A nanobody against a Streptomyces thioredoxin

This site on a thioredoxin from an unclassified Streptomyces is built largely of loops. It sets a tryptophan, prolines and small aliphatic residues beside acidic groups and stretches of backbone. A binder must cover the nonpolar patches while giving a partner to each polar group it takes away from water.

Target sequence: MALLTVTDVSFDTEVLHASGPVALLFWAEWAGAAKLVRAHLETVSDEYADRLTPAVLDIDQNPGTLPRYEETAIPVLMFFRDGAVAGKRVGAQSEGQIREFLDSLL

Starting nanobody: QVKLEESGGGSVQAGGSLRLSCAASGHVSSISYMGWFRQVPGKEREGVARIYLRTGNTWYADSVRDRFTISQDNAKNTVYLQMNSLKLEDTAIYYCTLRILRVGVPPKNPTVWGQGTQVTVSS

Predicted structure:
Amino acid sequence: MALLTVTDVSFDTEVLHASGPVALLFWAEWAGAAKLVRAHLETVSDEYADRLTPAVLDIDQNPGTLPRYEETAIPVLMFFRDGAVAGKRVGAQSEGQIREFLDSLL
Amino acid sequence: QVKLEESGGGSVQAGGSLRLSCAASGHVSSISYMGWFRQVPGKEREGVARIYLRTGNTWYADSVRDRFTISQDNAKNTVYLQMNSLKLEDTAIYYCTLRILRVGVPPKNPTVWGQGTQVTVSS
Repeated sequence: MALLTVTDVSFDTEVLHASGPVALLFWAEWAGAAKLVRAHLETVSDEYADRLTPAVLDIDQNPGTLPRYEETAIPVLMFFRDGAVAGKRVGAQSEGQIREFLDSLL
Repeated sequence: QVKLEESGGGSVQAGGSLRLSCAASGHVSSISYMGWFRQVPGKEREGVARIYLRTGNTWYADSVRDRFTISQDNAKNTVYLQMNSLKLEDTAIYYCTLRILRVGVPPKNPTVWGQGTQVTVSS
């Protein structure tokens, strides 16, 4: 399933004001571990298509969003619900770890 | 290990300009953010401007947009905040910050703060 591409400009509308939960991965093209987590999220996200919006934000092209949340490492997968962060996972994540994370919050 | 040295604060009449400088000592990774927070006594600190050192992309608080400009000189590990059209409400202690970003494990001490520089705007 294709991931929704979020930008600094679209973040408020597509994530904070979304009608359902959003799982947003902060990543960068130059970071191998982050690219791997992105691939894992793409693989897992089909299982959740009716229950959440899987999304990505490239911090190199959109550096204004991550600092709002005081995060200092990538990748970070944040689960947004009703405009607030309900949970997050920092660093490398397997497909199974992503499933566990999403299941725990849905 | 990185230290921030701020300069350029002071007093100015409303409508005037000031330029703040913040020099980082030591090596600063390009995937870091530098910027300015300010604090009015009795209020919470608020972000003013930020620059992503890798790309030069900037962010500004709404209250200062179009009046303040943040820029960088990577050769000198220095950022500047040009503050134009200053208002009484801009009176505050301005803190330079460095926020270190890493891949994988977060740094132990990700944020470095400067000592603070007083900016006073009078009518």

The structures, and the effect of each sequence change, are inferred by computation rather than measured. Numbering runs sequentially along each chain, not by an antibody scheme. Every substitution is in the binder and is made on the reference, the best design so far.

The first round is N57->Y/R99->W/R102->Y. N57 rests on target P63, R99 forms a salt bridge with target E70, and R102 pairs its backbone with target T72 and I74. This form is predicted to grip the target far less tightly. No reliable pose emerges, and the three substitutions cannot be judged separately.

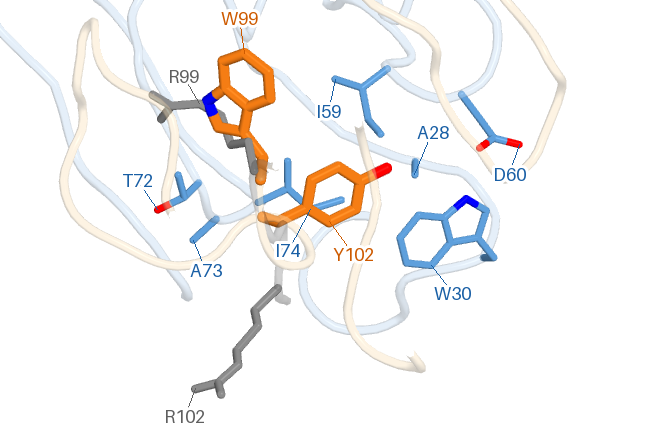
R102->Y and R99->W overlaid on the reference pose near target W30, T72 and I74, with old side chains gray, new ones orange and target residues blue. Dashes in these pictures mark polar contacts in a single prediction; some don't hold up in repeat predictions, and the text doesn't count them.

L101->N replaces a CDR3 leucine lying against target T72 and A73. Predicted affinity falls sharply, and the binder finds no settled position. An amide is probably costly to strip of water where a hydrocarbon sits comfortably.

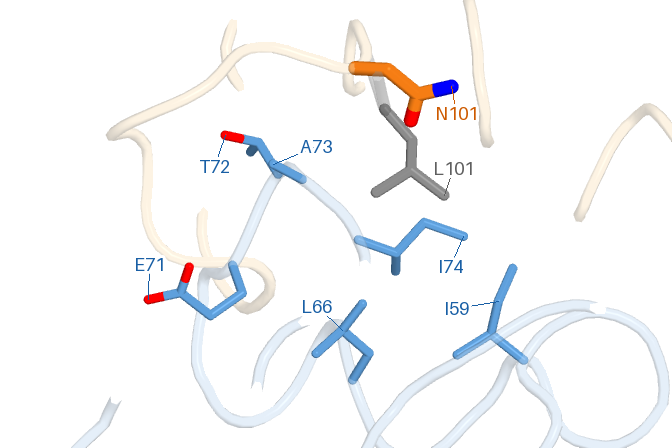
L101->N overlaid on the reference pose near target T72, A73 and I74.

In R50->L/R54->Y/V105->E, R50 lies on target P67, R54 touches target W30 and pairs with D60, and V105 grazes target A73. So edited, the binder is expected to bind much more weakly. Its placement is uncertain, and losing the R54 charge is only one possible cause.

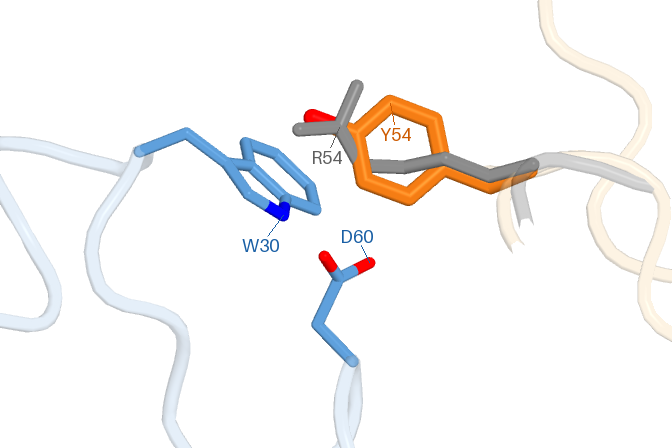
R54->Y overlaid on the reference pose beside target W30 and D60.

I31->N alters the CDR1 residue that leans on target W30. The resulting form is predicted to hold the target far less tightly. No dependable pose remains, plausibly because a small polar amide covers an indole poorly.

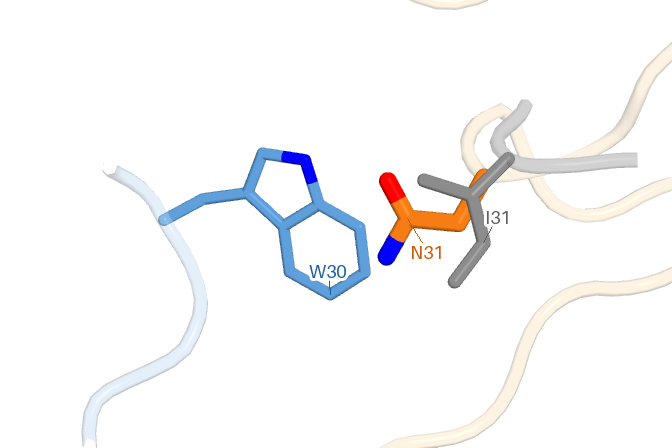
I31->N beside target W30.

I31->L/R50->F/Y52->H changes the contacts with target W30 and P67, together with Y52, which hydrogen-bonds to target D60 and touches P63. Computed affinity drops steeply. Without a credible pose, the loss cannot be traced to any one position.

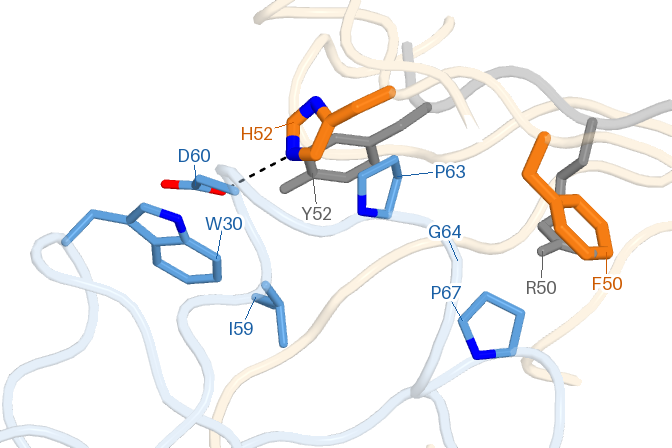
Y52->H and R50->F near target D60, P63 and P67.

Y52->F removes only the hydroxyl that bonds to target D60. With this substitution the binder is expected to bind less strongly. F52 settles on target I59 and D60, and binder T55 and N57 gain bonds to the D60 backbone. However, binder Y33 loses its bond to the target P63 backbone, and R99 its salt bridge. In this setting the new contacts apparently do not repay those lost.

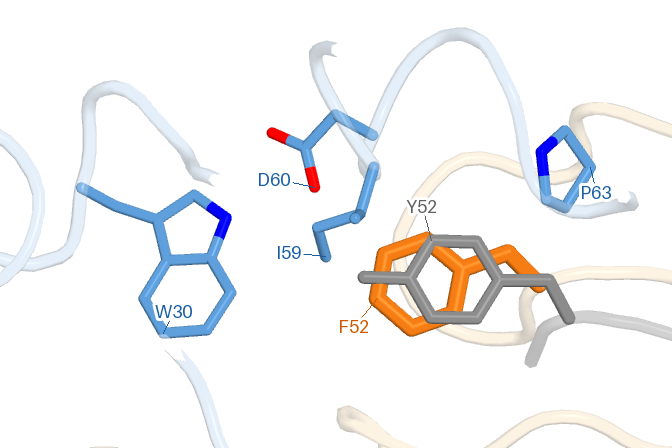
Y52->F near target I59, D60 and P63.

I100->T/P106->R/P107->T concerns CDR3, where I100 brushes target T72, P106 covers target A73 and V90, and P107 rests on T72. This form is predicted to grip less tightly. R106 makes a salt bridge with target E71 but comes close to the positive K88, and both threonines scarcely reach T72. Charge repulsion or the loss of two stiffening prolines may be responsible.

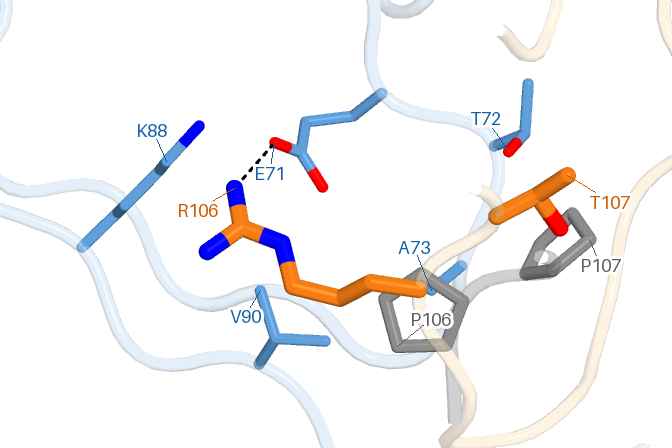
P106->R and P107->T near target E71, T72, K88 and V90.

Y52->D/L101->M/V103->L replaces the tyrosine on target D60, the leucine on target T72 and A73, and the valine on target W30 and A31. Predicted affinity is greatly reduced, with no convincing pose. A carboxylate facing D60 could be repelled, though either aliphatic change may also contribute.

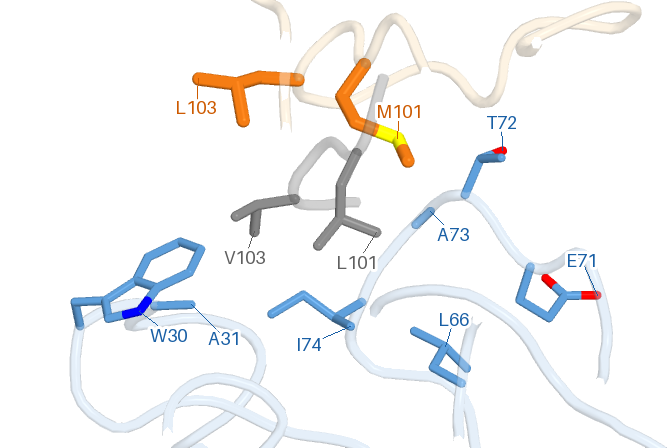
L101->M and V103->L overlaid on the reference pose near target W30, A31, T72 and A73.

R99->V/I100->L/R102->Y alters the salt bridge to target E70, a glancing contact with target T72, and a residue bound through its backbone. The edited binder is expected to bind less strongly. V99 touches T72 without reaching E70, and L100 remains marginal. Y102 keeps both backbone bonds to target T72 and I74, so that pairing does not require arginine.

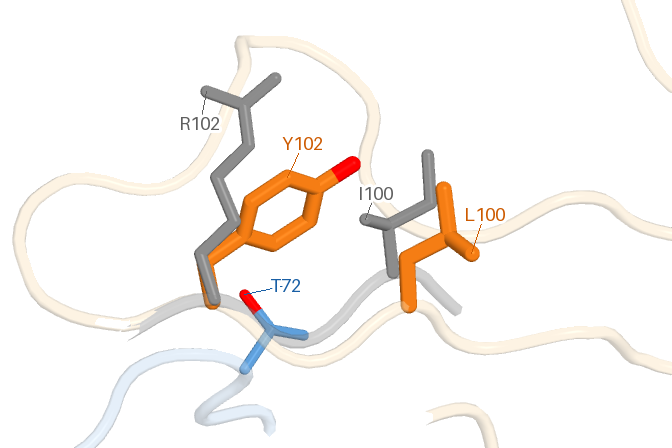
R102->Y and I100->L beside target T72.

R99->V is next made alone, replacing the side chain that pairs with both the charge and the backbone of target E70. This form too is predicted to grip less tightly. V99 meets only target T72, and binder Y33 and Y52 lose contacts with target P63. Valine seemingly offers too little in exchange, which could also account for the preceding result.

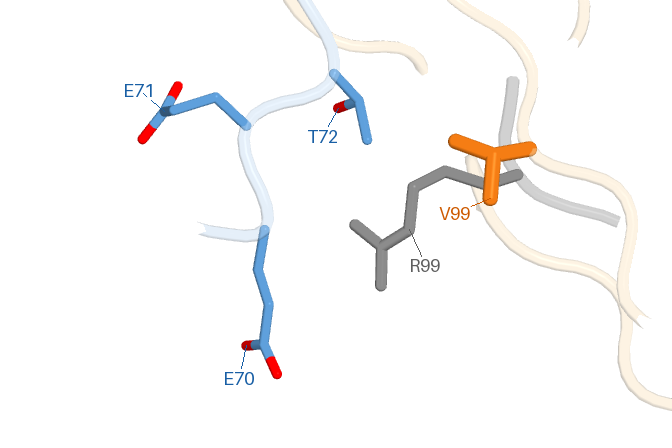
R99->V near target E70, E71 and T72.

In T55->K/R99->I/G104->W, T55 sits against target D60, R99 pairs with target E70, and G104 bonds through its backbone to target I74. Modelled affinity decreases greatly, and no stable placement is found. Crowding by the tryptophan is plausible, but this round does not isolate it.

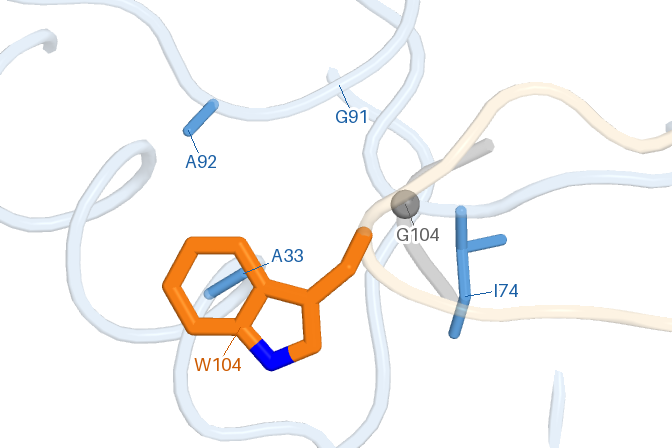
G104->W near target A33, I74, G91 and A92.

T55->S takes one methyl group from the residue against target D60. The binder is then expected to bind far more weakly, and its pose becomes uncertain. The branched side chain may support local packing, but the contacts do not explain so large an effect.

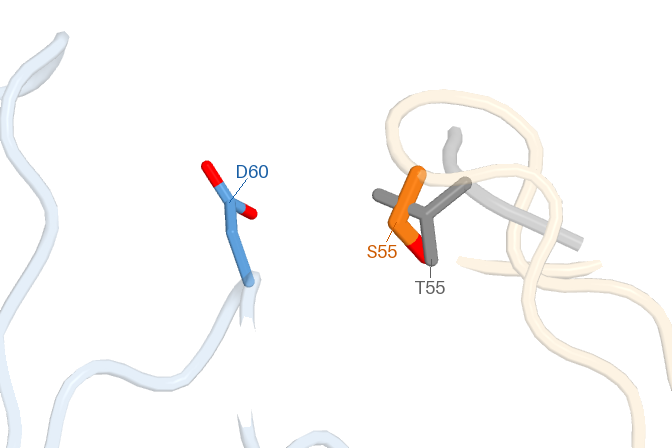
T55->S beside target D60.

P107->V opens up the ring that rests on target T72. This form is predicted to grip less tightly. V107 gains a backbone hydrogen bond to T72, while binder R99 loses its salt bridge and bonds to the target Y69 backbone instead. The cost may lie in this neighboring rearrangement.

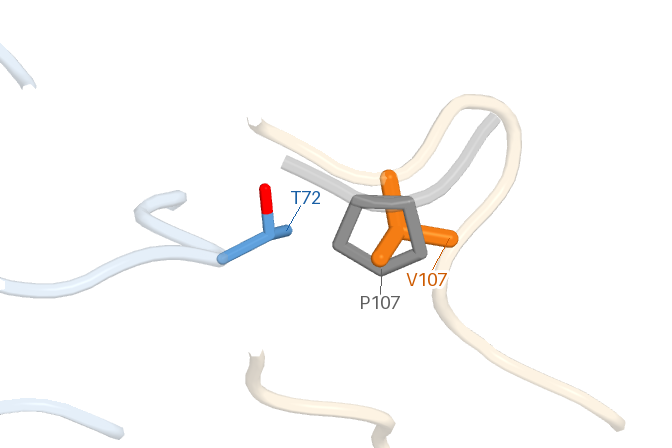
P107->V beside target T72.

I31->H sets an imidazole in place of the isoleucine on target W30. Predicted affinity decreases. H31 still packs on the indole, but binder Y33 and Y52 lose contacts with target P63. Together with the asparagine result, this suggests that nonpolar bulk suits the position.

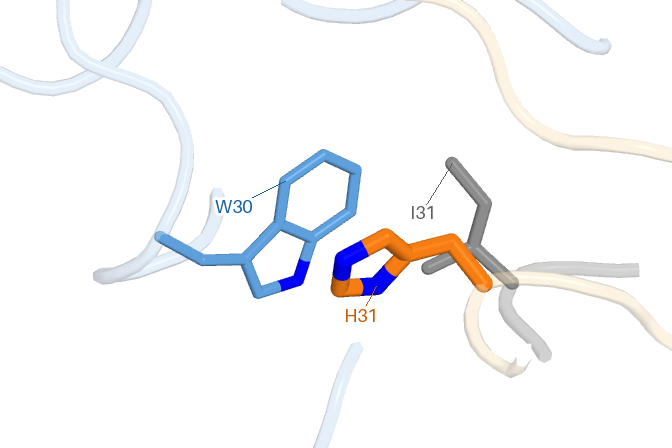
I31->H beside target W30.

Y52->F/N57->Y/R99->I replaces the hydrogen bond to target D60, the amide on target P63, and the salt bridge to target E70. With these substitutions the binder is expected to bind more strongly, and it becomes the reference. F52 lies on target I59 and D60, Y57 on Q61, and I99 on P67. Binder R50 now bonds to the target P63 backbone as Y33 lets go, and T55 bonds to the D60 backbone. Broader packing with well-satisfied backbone groups plausibly outweighs the lost polar pairs. No single substitution can take the credit, and Y52->F alone scores as a loss, so context matters.

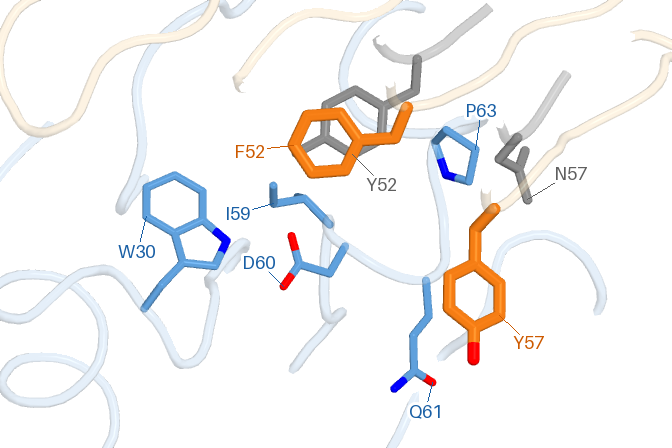
Y52->F and N57->Y near target I59, D60, Q61 and P63.

R54->P, made on this new reference, removes the arginine that touches target W30 and pairs with D60. This form is predicted to grip far less tightly and has no trustworthy pose. Proline offers neither charge nor reach, and it may also distort CDR2.

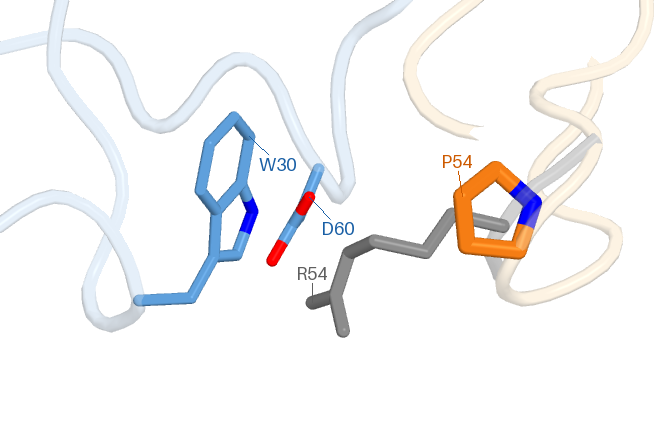
R54->P overlaid on the reference pose beside target W30 and D60.

P107->D puts a carboxylate in place of the proline on target T72. Computed affinity increases, and the substitution is carried forward. D107 has no lasting contact with the target, while binder Y33 gains a bond to the target I59 backbone and F52 leaves I59. The benefit is probably indirect, since these contacts do not clearly explain it.

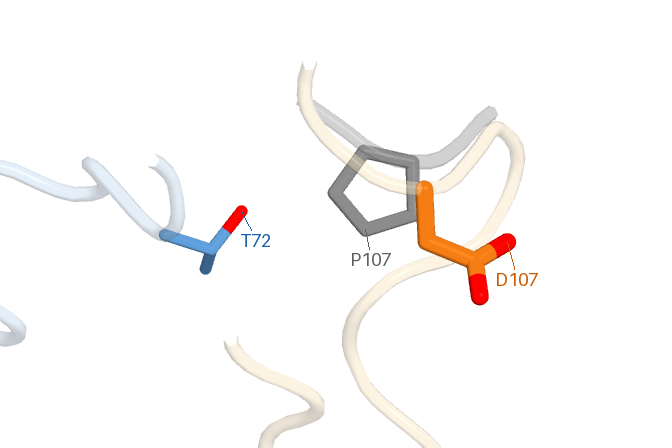
P107->D beside target T72.

G104->W replaces the glycine whose backbone pairs with target I74. The binder is now expected to bind much more weakly, with no reliable pose. As in the earlier variant containing it, the indole probably crowds a close backbone approach or disfavors a turn that glycine allows.

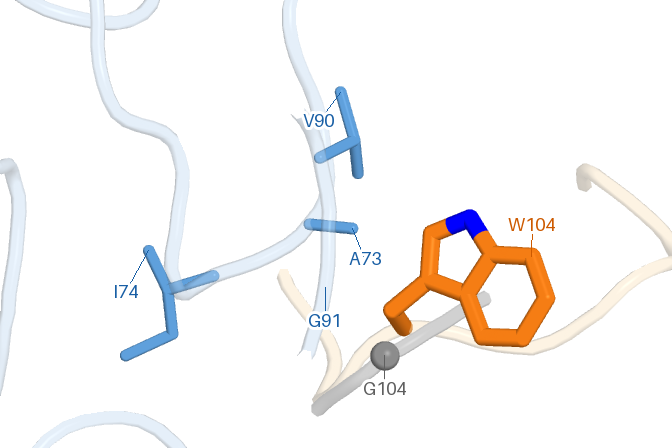
G104->W near target A73, I74, V90 and G91.

The best design carries Y52->F/N57->Y/R99->I/P107->D. It is predicted to bind better than the starting nanobody, with moderate confidence in the modelled interface.

Final nanobody: QVKLEESGGGSVQAGGSLRLSCAASGHVSSISYMGWFRQVPGKEREGVARIFLRTGYTWYADSVRDRFTISQDNAKNTVYLQMNSLKLEDTAIYYCTLIILRVGVPDKNPTVWGQGTQVTVSS

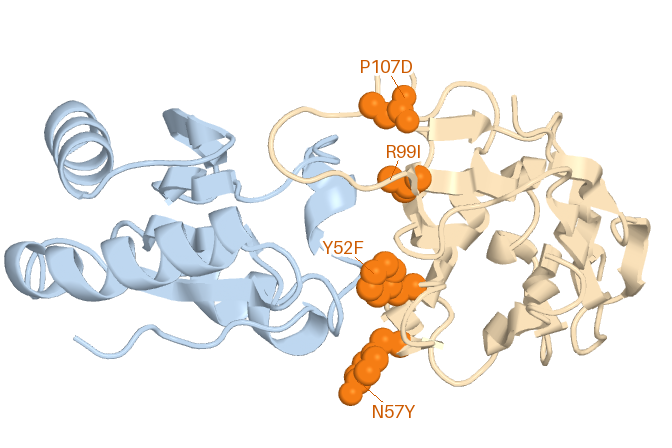
The final complex, with the target pale blue, the binder pale orange and side chains that differ from the start as orange spheres.

For this target, the predictions favor a CDR3 that pairs its backbone with target T72 and I74 through binder positions 102 and 104, with glycine at 104 and leucine at 101. Target W30 is best covered by the aliphatic I31 and V103 of the binder, alongside R54, which also supplies a positive charge for target D60. Binder T55 is preferred to serine beside that aspartate.

Along the target stretch from I59 to P67, the predictions favor binder F52, Y57 and I99 as a set, with Y33 and R50 bonding to backbone and W59 adding packing. In that setting the salt bridge to target E70 is dispensable, and aspartate is preferred to proline at binder position 107 despite making no steady contact. The substitutions to avoid are polar residues at binder 31, an amide at 101, proline at 54 and bulk at 104. Phenylalanine at 52 or valine at 99, introduced alone, is also predicted to weaken binding.